Designing a minibinder against the bacterial toxin YhaV

A surface crowded with lysine and arginine poses an awkward chemical problem. These side chains are long, flexible and well hydrated, so a binder that covers them must make up for the water it displaces. The site considered here, on the bacterial toxin YhaV, mixes such residues with scattered nonpolar ones across helices, strands and loops.

The target sequence is: MRPAPLTVRNGWKLYAHPAFSQRLEVLIGTAEALEKRRPQSYRDHPSAKLLKRTLDLILVEIPRDPNAAEFQLGNTLGPAYRHWRRAKFLGRFRLFFRFSSTHKAIVYAWVNDETTLRKEGSQSDPYAVFIRRLQTGNPPDHWDVLLREADAADFNDGD

The starting design, a helical minibinder of 84 residues, is: METEEQRLEREEDEAYDAAAIELFKTRPAFRERYLEYEGYDPDDPEDLAEIARAVLQTAGLYLTAEEEREFNRLKAAALARIRQ

All structures and changes in binding described here are predictions, and none comes from measurement. The starting design cannot be placed on YhaV with any confidence. Each round edits the working design, meaning the best so far, and is judged against it. Edits are always in the binder, and target residues are labelled as such.

Round 1 makes V55N+Q57M, which is expected to enhance affinity and gives the new working design. A defined complex now appears, with M57 in helix 4 lying against target R92, L117 and K119. Methionine plausibly suits this patch because arginine and lysine offer hydrocarbon stems beneath their charged tips. N55, in a loop, makes no lasting contact, but the edits arrive together and neither can take sole credit.

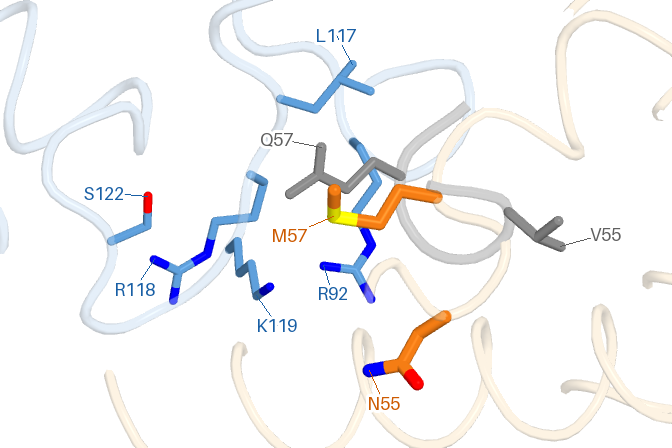
Q57M and V55N are shown with target R92, L117 and K119, with old side chains in gray, new ones in orange and target residues in blue. These views use one predicted model apiece and draw its polar contacts as dashes; the text counts only contacts that most of the models share.

Round 2 tries E9D, and the expected result is reduced affinity. In helix 1, E9 forms salt bridges with target R86, R94 and R118 and a hydrogen bond to target Y127. Aspartate keeps the charge but is one methylene shorter, and the complex becomes uncertain. Reach may matter in this particular sequence context, and the edit is dropped.

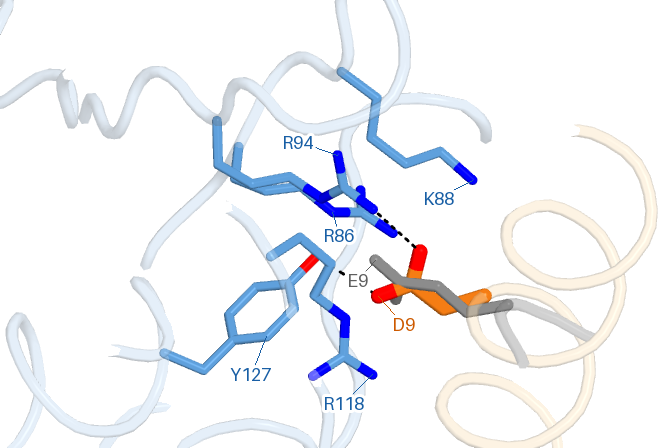
E9D is shown among target R86, R94, R118 and Y127.

In round 3, D13Q is expected to reduce affinity sharply. D13, one helical turn from E9, pairs with target R94 and R118 and rests against target R92. With the neutral amide, no reliable binding mode emerges, perhaps because the design as it stands depends on that charge attraction. The working design is unchanged.

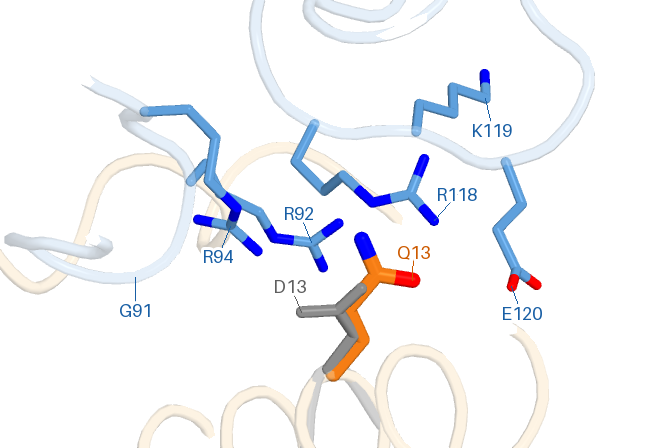
D13Q is shown beside target R92, R94 and R118.

Round 4 tests Y37I+L61F, for which a large loss of affinity is predicted. Y37 in helix 2 had touched target H45 and P46, while L61 in helix 4 had sat against target P46 and F93. The variant has no dependable placement and is discarded. Phenylalanine may be too bulky here, but its effect cannot be separated from that of the isoleucine.

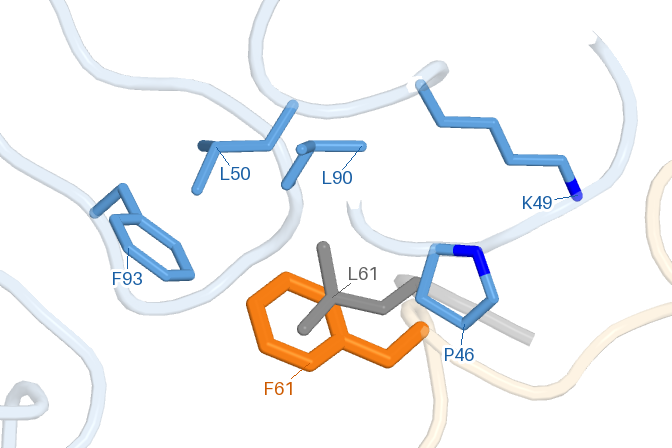
L61F is shown with target P46, L50 and F93.

Round 5 brings R53W, which leaves predicted affinity about the same. The binder's R53, in helix 3, only grazes target K119, and tryptophan finds no steady partner. Such indifference to a drastic change in chemistry suggests a peripheral position. Arginine stays.

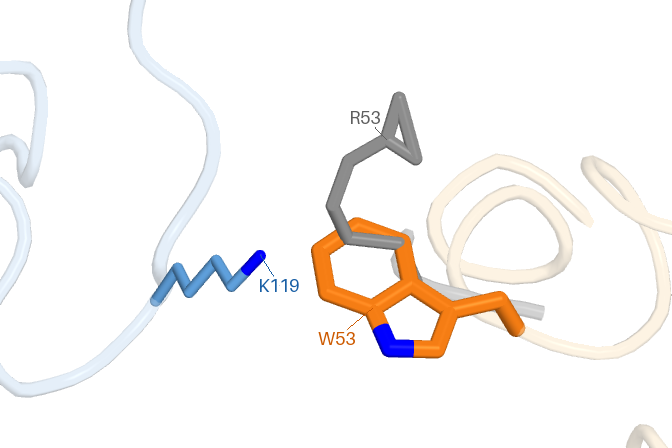
The binder edit R53W is shown near target K119.

Round 6 makes L61A, and affinity is expected to fall steeply. Alanine removes the branched end of the side chain that met target P46 and F93, and the binder no longer settles into a credible position. This single edit suggests that filling the nonpolar patch is important, and leucine is retained.

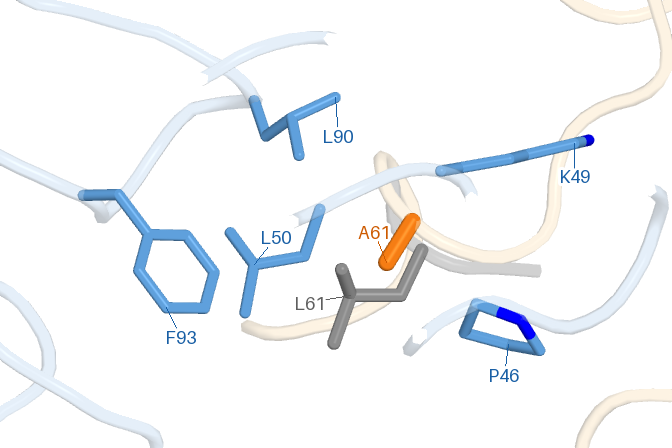
L61A is shown facing target P46, L50 and F93.

Round 7 tries D13Q+F71L, a pair expected to enhance affinity. Q13 still rests against target R92 and exchanges the salt bridges for a hydrogen bond to target R94. Position 71, in helix 5, has no steady target contact with either side chain. Since D13Q alone fares badly on the same background, F71L makes the difference, although the contacts do not show how. A change in the binder's internal packing is one possibility. Both edits are carried forward.

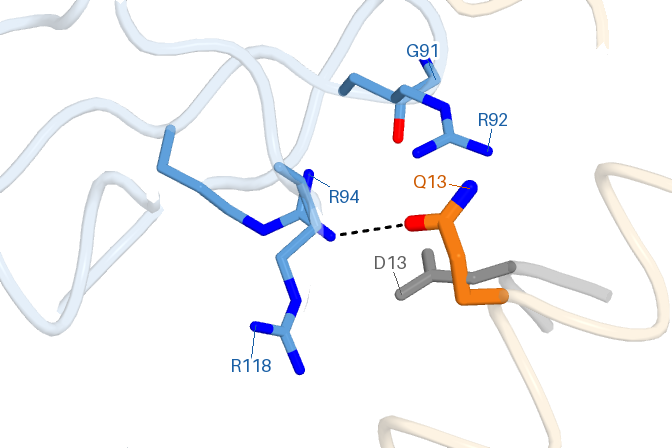
D13Q is shown with target G91, R92, R94 and R118.

In round 8, E12Q is expected to reduce affinity greatly. E12 in helix 1 forms a salt bridge with target K88, and with glutamine the complex cannot be modelled convincingly. The side chains are nearly the same size, so the lost charge is the likely cause. E12 remains.

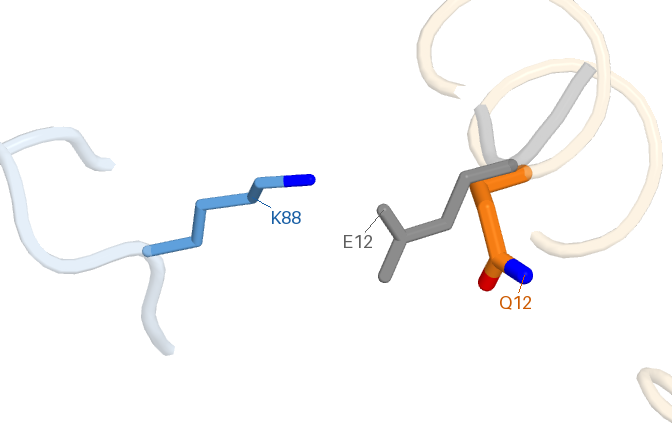
E12Q is shown next to target K88.

Round 9 applies E9D, which this time is expected to enhance affinity and joins the working design. D9 gives up target R86 but keeps the salt bridges to target R94 and R118 and the hydrogen bond to target Y127. Nearby, binder T3 now meets target N75 and binder Q6 hydrogen bonds to the backbone of target T76, while binder Q13 leaves target R92. The shorter acid may let the start of helix 1 sit closer. Only D13Q+F71L separates this from round 2, so an edit's value can depend on the surrounding sequence.

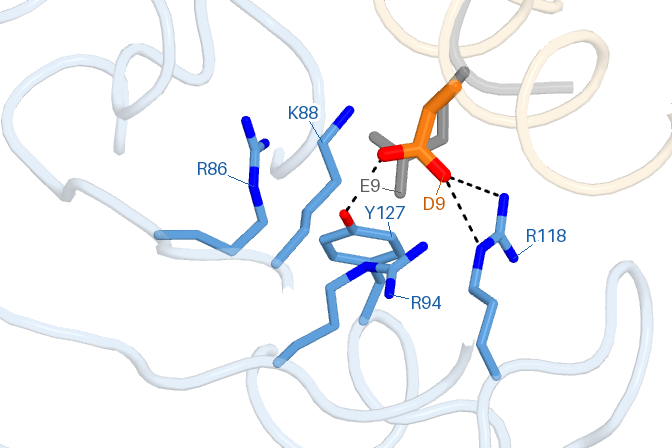
E9D is shown with target R86, K88, R94, R118 and Y127.

Round 10 tests Q13D+L61A, and much weaker binding is predicted. D13 forms salt bridges with target R92 and R94, but A61 touches only target P46, where leucine also reached target L50 and F93. The binder shifts, bringing its E38 to target R118 and losing contacts near its amino terminus with target G74 and N75. New ion pairs apparently do not make up for lost nonpolar contact, a reading consistent with round 6, though either edit may contribute. Neither is kept.

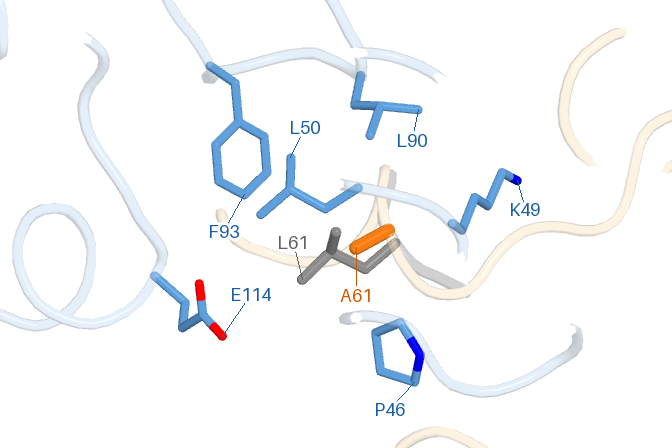
L61A is shown near target P46, L50, F93 and E114.

Round 11 makes E12D+L61R, with a large expected reduction in affinity. One edit shortens the acid that reached target K88, and the other puts a positive charge where leucine met target P46, L50 and F93. Either could explain why no trustworthy complex results, and both are set aside.

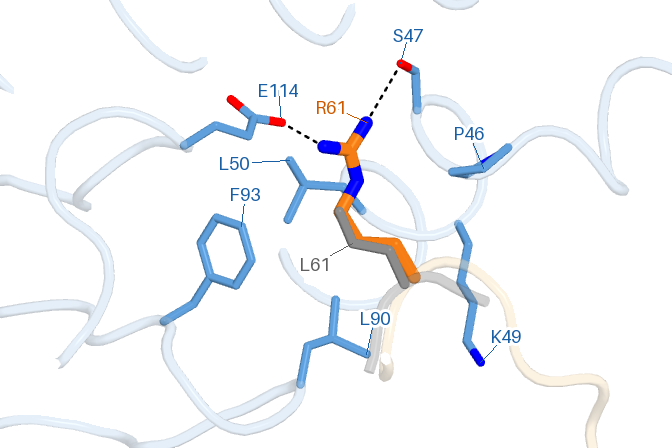
L61R is shown among target P46, K49, L50 and F93.

In round 12, E38G is expected to reduce affinity substantially. Neither glutamate nor glycine at this helix 2 position holds a steady contact with YhaV, so the contacts offer no explanation. Glycine may loosen the local fold. The working design keeps E38.

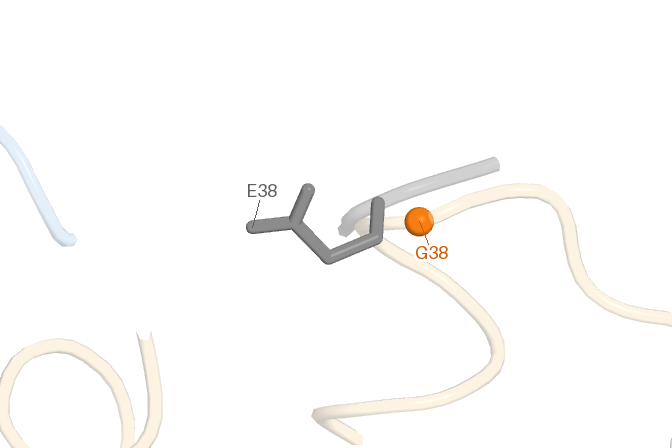
E38G is shown with no target residue close enough to draw.

Round 13 tries Y37G, and the prediction is enhanced affinity. Tyrosine had leaned on target H45 and P46, whereas glycine makes no persistent contact. The ring seems dispensable, though its lost contacts do not explain the gain, and removing it may simply let neighbouring parts settle better. The edit is adopted. Glycine thus has opposite effects at adjacent positions.

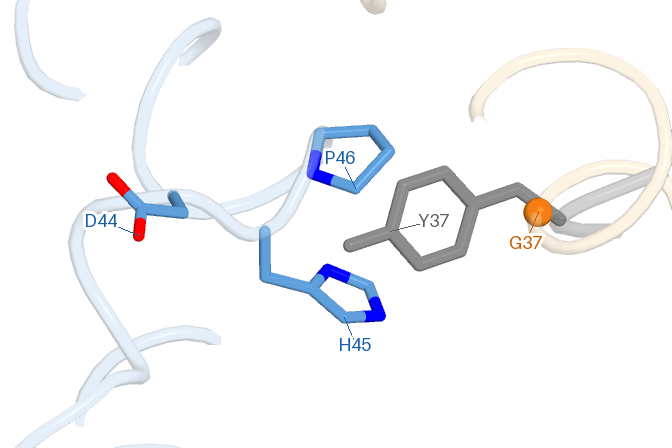
Y37G is shown beside target D44, H45 and P46.

Round 14 introduces M57R, which is expected to reduce affinity severely. Arginine still lies against target R92 and L117 but loses methionine's contact with target K119. It also brings a positive charge between basic side chains, where repulsion is likely. Methionine stays.

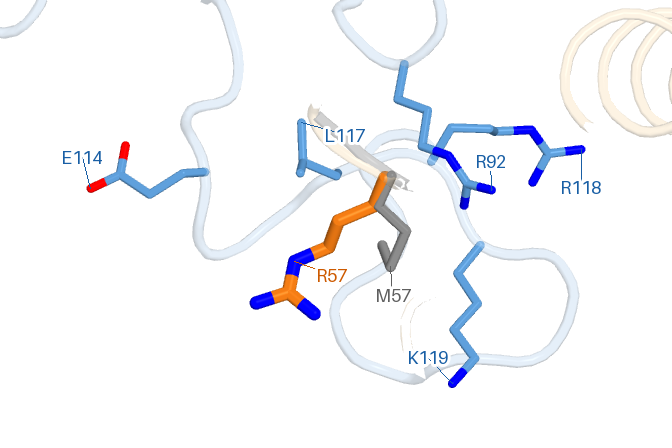
M57R is shown with target R92, L117 and K119.

Round 15 makes R10Q+M57L, and predicted affinity drops a long way. In helix 1, Q10 keeps arginine's contact with target E120 and adds a hydrogen bond to target R118, while binder Q13 regains target R92. L57, however, touches only target R92, losing target L117 and K119. Branched leucine may lack methionine's reach, although R10Q could share the blame. The pair is dropped.

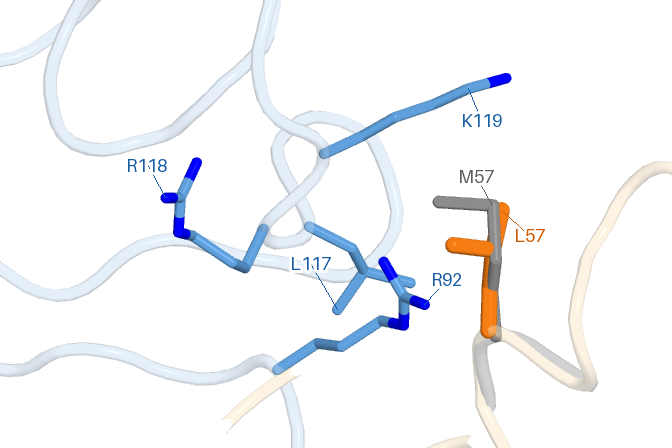
M57L is shown near target R92, L117 and K119.

In round 16, Q6L+L61E is expected to reduce affinity markedly. Leucine at position 6 cannot make glutamine's hydrogen bond to the backbone of target T76, and glutamate at 61 would have to shed water against nonpolar target P46, L50 and F93. The binder's placement becomes unreliable, through either edit or both, and neither is retained.

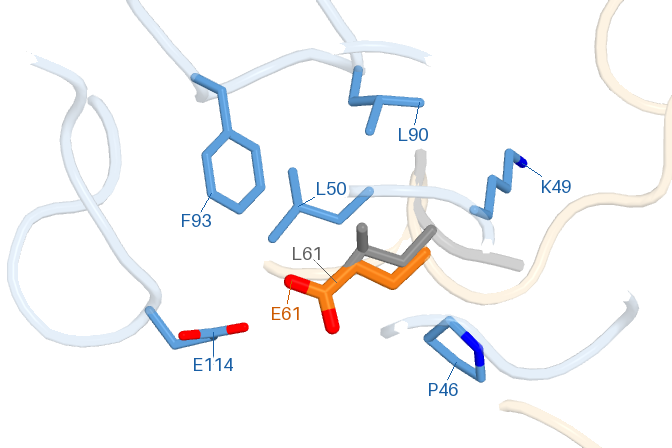
L61E is shown facing target P46, L50 and F93.

Round 17 tests E68I, for which far lower affinity is expected. E68 in helix 5 forms salt bridges with target K49 and R53. Isoleucine makes no steady contact, and the backbone hydrogen bond from binder G60 to target K49 also disappears. The acid may therefore help hold that lysine in place for other partners. E68 is kept.

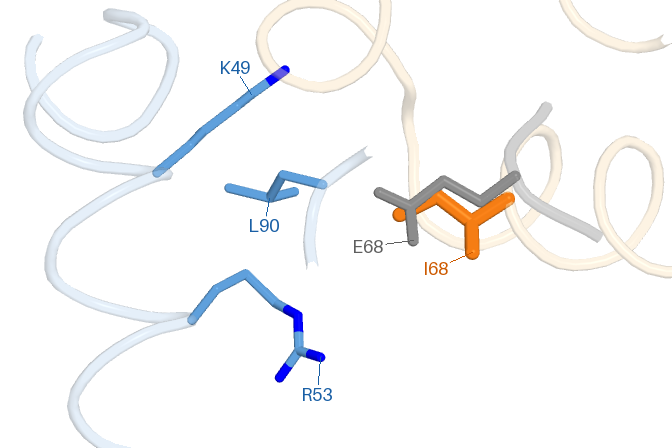
E68I is shown with target K49, R53 and L90.

The best design overall is the working design from round 13, which carries E9D+D13Q+Y37G+V55N+Q57M+F71L. Its interface is modelled with confidence, and it is expected to bind far better than the starting design.

Its sequence is: METEEQRLDREEQEAYDAAAIELFKTRPAFRERYLEGEGYDPDDPEDLAEIARANLMTAGLYLTAEEERELNRLKAAALARIRQ

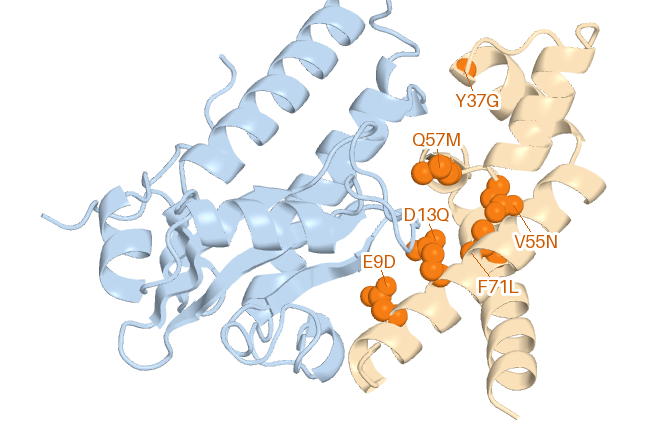
The whole final complex is shown with the target in pale blue, the binder in pale orange and side chains that differ from the start as orange spheres.

Against YhaV, the predictions favor a binder that meets the basic residues with well-placed acids. Along helix 1, D9 pairs with target K88, R94 and R118, E12 with target K88, and D17 with target R92, while the amides Q6 and Q13 add hydrogen bonds. In helix 5, E68 engages target K49 and R53. Some of these preferences are conditional, since Q13 is favored only alongside L71, and D9 only once both are present.

The predictions also favor nonpolar side chains of suitable shape in helix 4: a long, flexible methionine at 57 across target R92, L117 and K119, and a leucine at 61 against target P46, L50 and F93. They argue against neutralizing binder position 12 or 68, placing a positive charge at 57, shrinking 61 or putting glycine at 38, although glycine is preferred to tyrosine at 37. Leucine at 57 and charged or aromatic residues at 61 also look best avoided, with the caution that each is tested only alongside another edit.